Substitutions in a minibinder against a Chloroflexota nuclease-like protein

The target is the Phage-Barnase-EndoU-ColicinE5/D-RelE like nuclease 2 domain-containing protein from Chloroflexota.

Target sequence: MVLNEGDGPRRFVDERGNEVRLSDERLRHILRRHPEMAFQAHRFAETLAEPDAIAPSRSRPAVRLYYRLYPDLRGRNRYVCIVVKQERGYSFILTAYLDRRIKEE

Starting binder: MRRLSPGELRSLFEAFWLLLEGAIRSTGRAARKFDRAMEELLRLMEPYFSREERERLAFAYWEAAARGPAMTREQRRRLRRELEEFFRAAGRR

Predicted structure:
């Protein structure tokens, strides 16, 4: 993954073709909060494009959680979870982390 | 010693660089948050990198953070390239 200094945010396409963005500053925030994601950023594109499940957030209607299982990850937290806020025009990643299970309902 | 996949190595290099770059641009409390994140990252690297390799990375981080805004764009580009090659070499061993 090539660092994109000054060229704008990383851009992804989700399973429905919607654009999802991730700025360097947001990724730095994720790395500070969820350091295990230092090994997983190359998986964001796949998780957004081909999730195993998308869970809604009932408390935040514009927020969705994209999950994909990676069986070869070590430990119990083998789902990549990407939390996405939907906006007019495009969406953006709020945070990401490894999780033990898909959030139900 | 465990091996990292090519994707994991790229992700790790980018994470290391992003934290280092954040520290260079920060002062005070914000800089200390990057320092703590780097310390945790280096601990997570223990299964994959020798003590010598982790010490070299730590030194590179602290030297760059100490220079901070005094690093020119060209010096940052050169450092980034050197670090990228370090991670690539680690993946080949």
């Amino acid at each position: 993954m090539v660092l994109n200094e000054g060229d704008g945010p990383r851009r992804f396409v989700d399973e429905r073709g919607n654009e999802v963005r991730l700025s360097d500053e947001r990724l730095r925030h994720i790395l500070r909060r969820h350091p295990e994601m230092a090994f997983q950023a190359h998986r964001f594109a796949e998780t957004l494009a081909e999730p195993d499940a998308i869970a809604p957030s009932r408390s935040r209607p514009a927020v969705r959680l994209y999950y994909r299982l990676y069986p070869d990850l070590r430990g119990r937290n083998r789902y990549v979870c990407i939390v996405v806020k939907q906006e007019r025009g495009y969406s953006f990643i709020l945070t990401a982390y490894l999780d033990r299970r898909i959030k139900e309902e | 010693m465990r091996r990292l996949s090519p994707g994991e190595l790229r992700s790790l290099f980018e994470a290391f660089w992003l934290l280092l770059e954040g520290a260079i641009r920060s002062t005070g409390r914000a800089a200390r948050k990057f320092d703590r994140a780097m310390e945790e990252l280096l601990r997570l690297m223990e299964p994959y990198f020798s003590r010598e390799e982790r010490e070299r990375l730590a030194f590179a981080y602290w030297e760059a953070a100490a220079r901070g805004p005094a690093m020119t764009r060209e010096q940052r580009r050169r450092l980034r390239r050197e670090l990228e090659e370090f991670f690539r070499a680690a993946g080949r061993r």

Nothing here is measured: the structures and outcomes all come from computational prediction.

If you make A58->E in this binder, predicted binding goes down sharply. A58, in helix 3, has no steady contact with the target, yet the mutant cannot be placed on it reliably. Contacts do not explain this; perhaps a larger, charged side chain disturbs the binder's fold. The starting sequence remains the parent, the best design so far, from which each mutant is made.

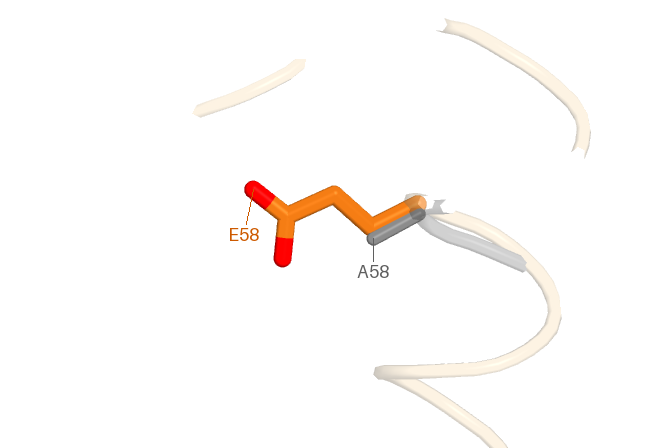
A58->E, with the old side chain gray and the new one orange; target residues, blue in close-ups, are too distant to appear here. Only one of the repeated predictions is pictured each time, with dashes for its possible hydrogen bonds; a bond that most other predictions lack is treated as absent in the text.

The sequence containing E21->R is predicted to bind much more loosely than the parent. E21, in helix 1, forms a salt bridge with target R28, although it also lies near the acidic target D24. The mutant has no dependable binding position. Reversing the charge probably turns attraction to R28 into repulsion.

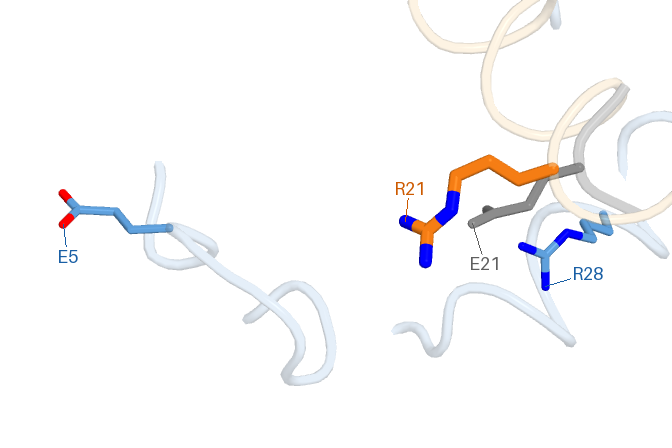
E21->R, with target E5 and R28.

Next is L44->V. Predicted verdict: a large loss. L44, in helix 2, rests against target P35 and F39, and with valine the complex becomes uncertain. Valine is also hydrophobic, but it may be too short to reach these rings, and it is less suited to a helix.

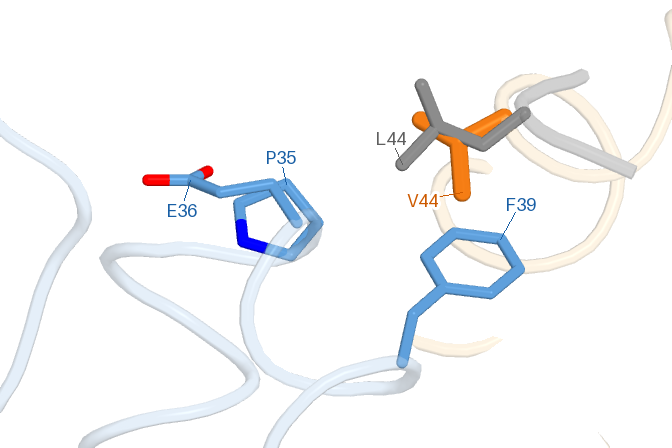
L44->V, with target P35, E36 and F39.

If you make E82->R, predicted binding goes up. Neither side chain at this helix 4 position keeps contact with the target, so the interface offers no direct explanation. A changed charge balance within the binder is one possibility. This mutant becomes the parent.

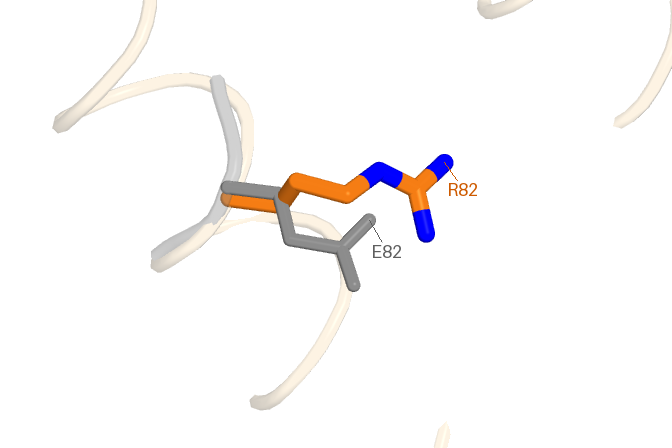
E82->R, with no target residue near enough to draw.

The sequence containing F34->I is expected to bind far more loosely. F34, in helix 2, lies against target R28 and R32, whereas isoleucine only grazes R28. Binder L19 gains contact with target L31, but the salt bridge from binder E21 to R28 disappears. A flat aromatic ring suits arginine side chains, and this one may also hold R28 in place for its partner.

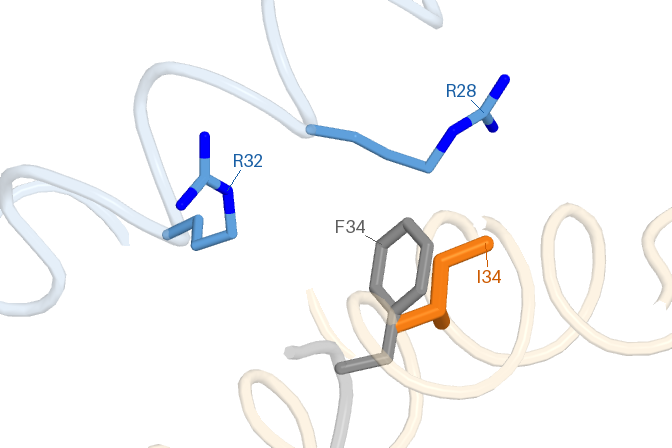
F34->I, with target R28 and R32.

Consider S5->L. Computed verdict: a loss. S5, in the loop before helix 1, brushes target H42, while leucine instead brushes target R43 and D72. Such faint contacts explain little, though a hydrophobic group is probably a poor match for these charged neighbors.

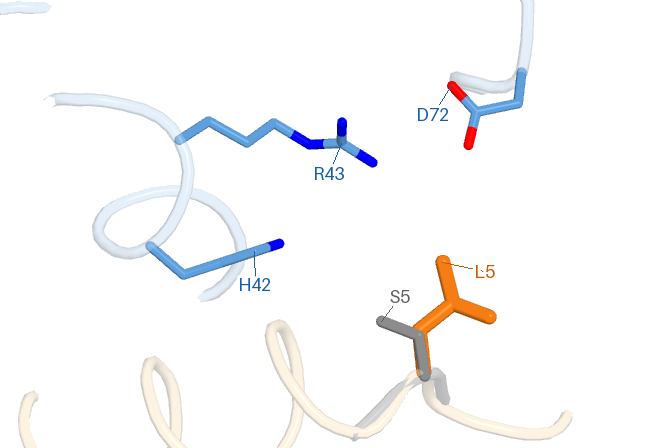
S5->L, with target H42, R43 and D72.

If you make A15->I, modelled binding falls steeply. The methyl group of A15, in helix 1, fits against target L31 and A38. With isoleucine, no convincing complex emerges. The likely reason is lack of room, since extra bulk at a close fit can push two surfaces apart.

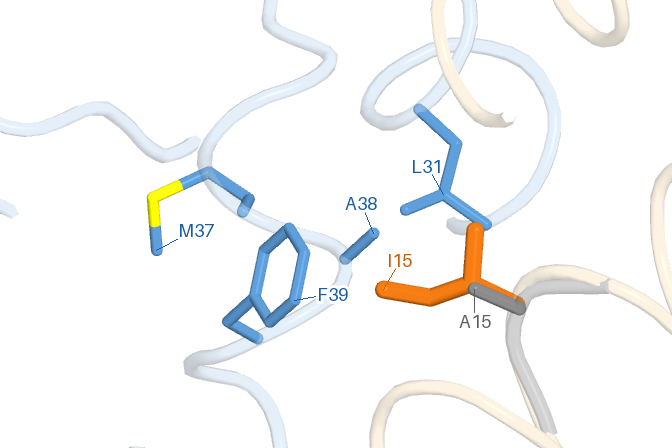
A15->I laid onto the parent's pose, with target L31, M37, A38 and F39.

The sequence containing M45->L is predicted to bind more loosely. M45, in helix 2, hardly reaches target F39, while leucine sits firmly against it. The closer contact does not account for the loss, and it shows that added packing need not improve a design.

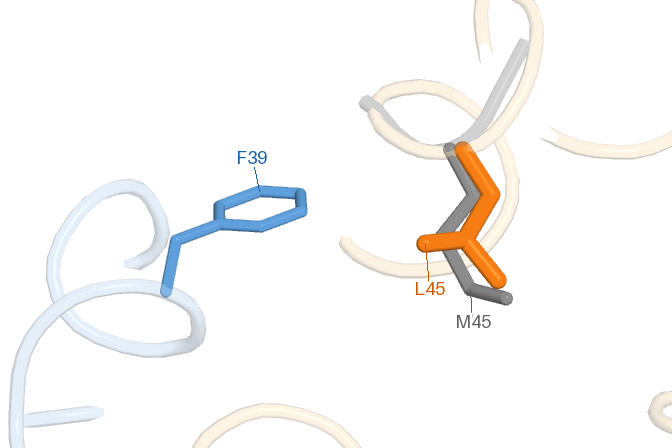
M45->L, with target F39.

Now take L4->H. Predicted verdict: a large loss. L4, in the binder's opening loop, covers part of target F39, and the histidine mutant has no reliable placement. A more polar side chain probably serves this hydrophobic ring less well.

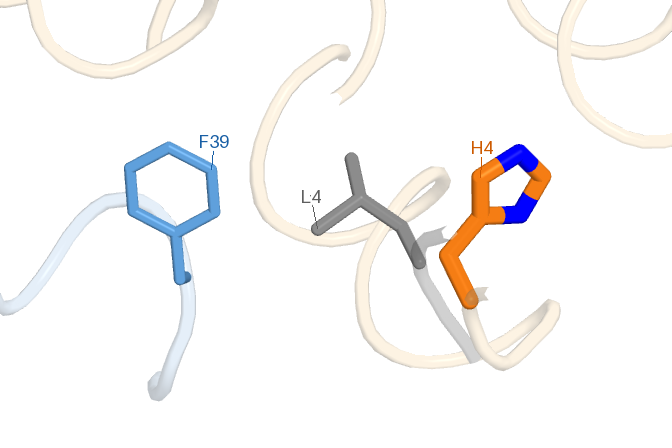
L4->H laid onto the parent's pose, with target F39.

If you make S11->T, predicted binding drops a long way. S11, in helix 1, touches target F39 and hydrogen bonds to the backbone of target A41 and H42, as well as to the H42 side chain. Threonine keeps the hydroxyl, yet the binding arrangement becomes uncertain. Its extra methyl may crowd the site or turn the hydroxyl away from its partners.

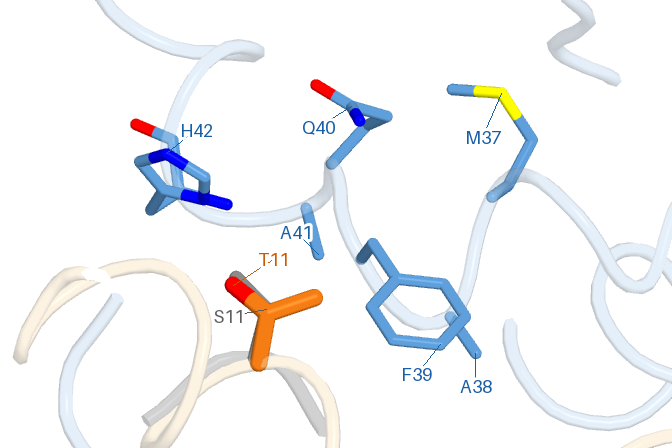
S11->T laid onto the parent's pose, with target M37 through H42.

The sequence containing A60->I is predicted to bind far more tightly. Position 60, in helix 3, has no lasting target contact before or after, so the gain appears indirect. The larger hydrophobic side chain might steady the packing between the binder's helices. This mutant, which also carries E82->R, becomes the parent.

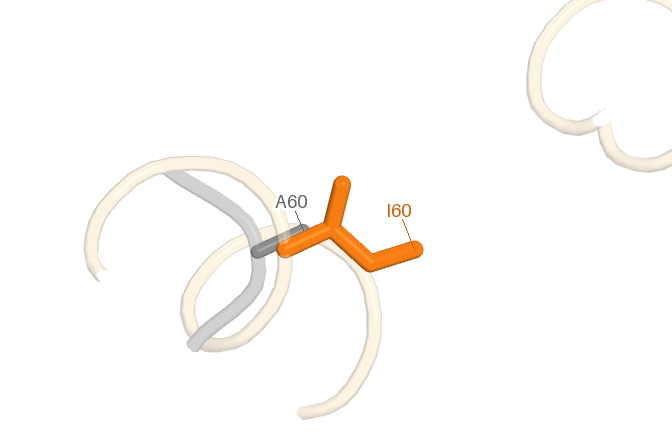
A60->I, with no target residue near enough to draw.

Take A58->E in this new parent. Computed verdict: a large loss. Neither alanine nor glutamate holds a target contact, so the cause is again unclear. A loss in both backgrounds suggests that the binder itself accommodates glutamate poorly here.

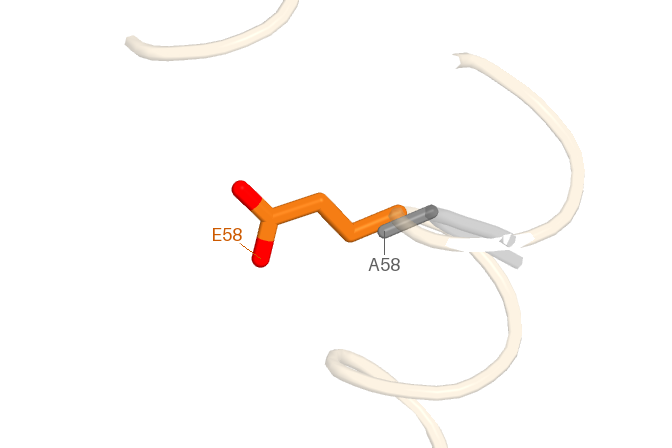
A58->E, with no target residue close enough to show.

If you make R2->L, predicted binding stays about level. R2, in the opening loop, leans on target R74 despite their shared positive charge. Leucine keeps the contact and removes the like-charge pairing, so that repulsion seems to matter little. The parent keeps R2.

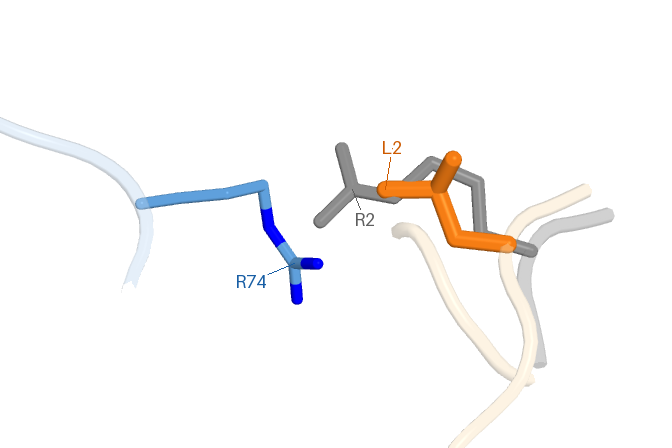
R2->L, with target R74.

The sequence containing Q75->E is expected to bind about as tightly as the parent. Neither residue at this helix 4 position steadily engages the target. Elsewhere, binder Y48 gains a hydrogen bond to target R74, and binder E14 loses its packing against target L3. These shifts may be minor or may cancel, and the substitution is not kept.

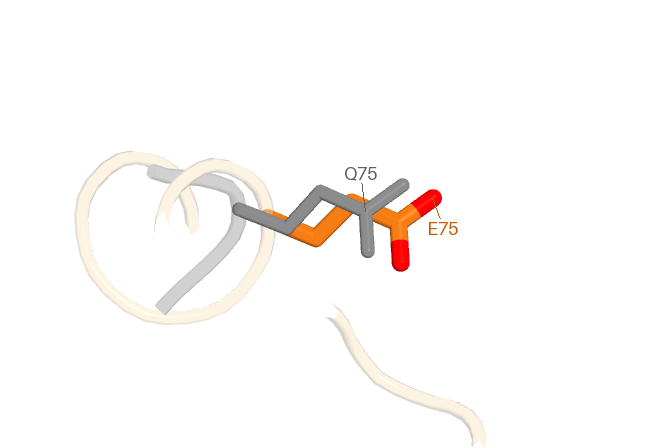
Q75->E, with no target residue near enough to draw.

Consider E40->K. Predicted verdict: roughly neutral. At this helix 2 position, both side chains lie against target P35. The contact probably uses their carbon stems, which would explain why reversing the charge matters so little. The parent keeps E40.

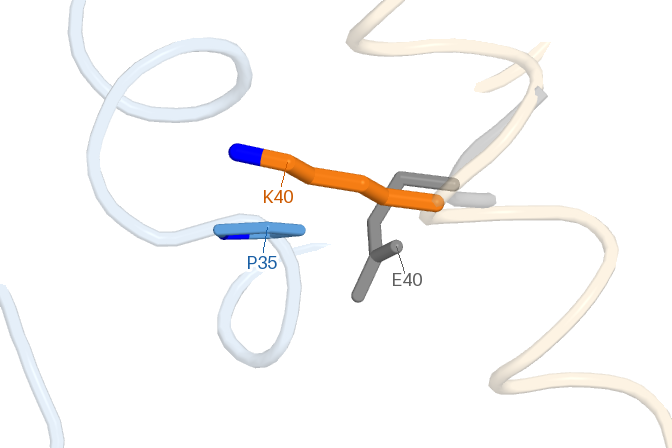
E40->K, with target P35.

If you make S11->Q, predicted binding goes down. Glutamine rests on target A41 but makes none of serine's hydrogen bonds. Binder G7 and L12 also lose their backbone hydrogen bonds to target H42 and A38, respectively, and binder L4 leaves target F39. New contacts from binder L19, L41 and L44 to target R32, F39 and E36, in that order, apparently fail to compensate. As with threonine, the site seems too tight for the larger residue.

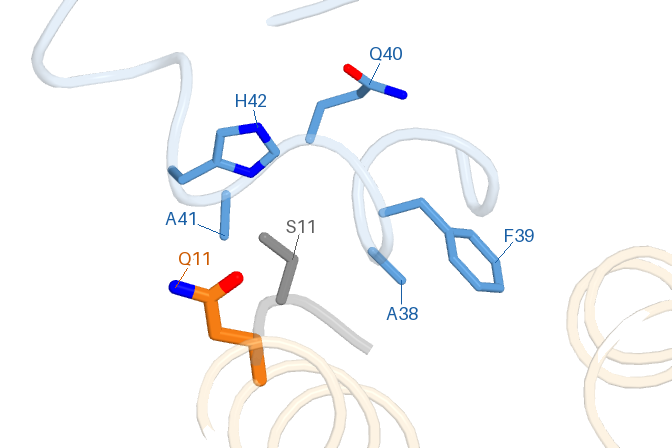
S11->Q, with target A38 through H42.

The best design overall carries E82->R and A60->I. It is predicted to bind far better than the starting binder, with a confidently modelled interface.

Final sequence: MRRLSPGELRSLFEAFWLLLEGAIRSTGRAARKFDRAMEELLRLMEPYFSREERERLAFIYWEAAARGPAMTREQRRRLRRRLEEFFRAAGRR

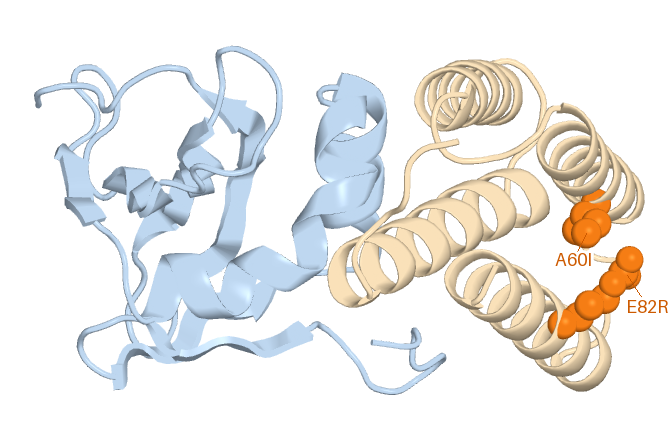
The final complex, with the target pale blue, the binder pale orange, and the substituted side chains I60 and R82 as orange spheres.

For this target, the predictions favor an interface carried by binder helices 1 and 2 and the opening loop. Small residues suit the close fits: serine at 11 for hydrogen bonds to target A41 and H42, and alanine at 15 against target L31 and A38. Leucines at 4 and 44 suit target F39, while glutamate at 21 and an aromatic ring at 34 suit target R28, with the ring also meeting R32. Binder L18 packs broadly and binder E14 forms a salt bridge with target R10, though neither is tested by substitution.

The predictions disfavor added bulk at binder positions 11 and 15, arginine at 21, isoleucine at 34, valine at 44, histidine at 4, and leucine at 5 or 45. They tolerate leucine at 2, lysine at 40 and glutamate at 75. Away from the interface, they disfavor glutamate at 58 and favor isoleucine at 60 and arginine at 82, possibly because those residues support the binding face from within the binder.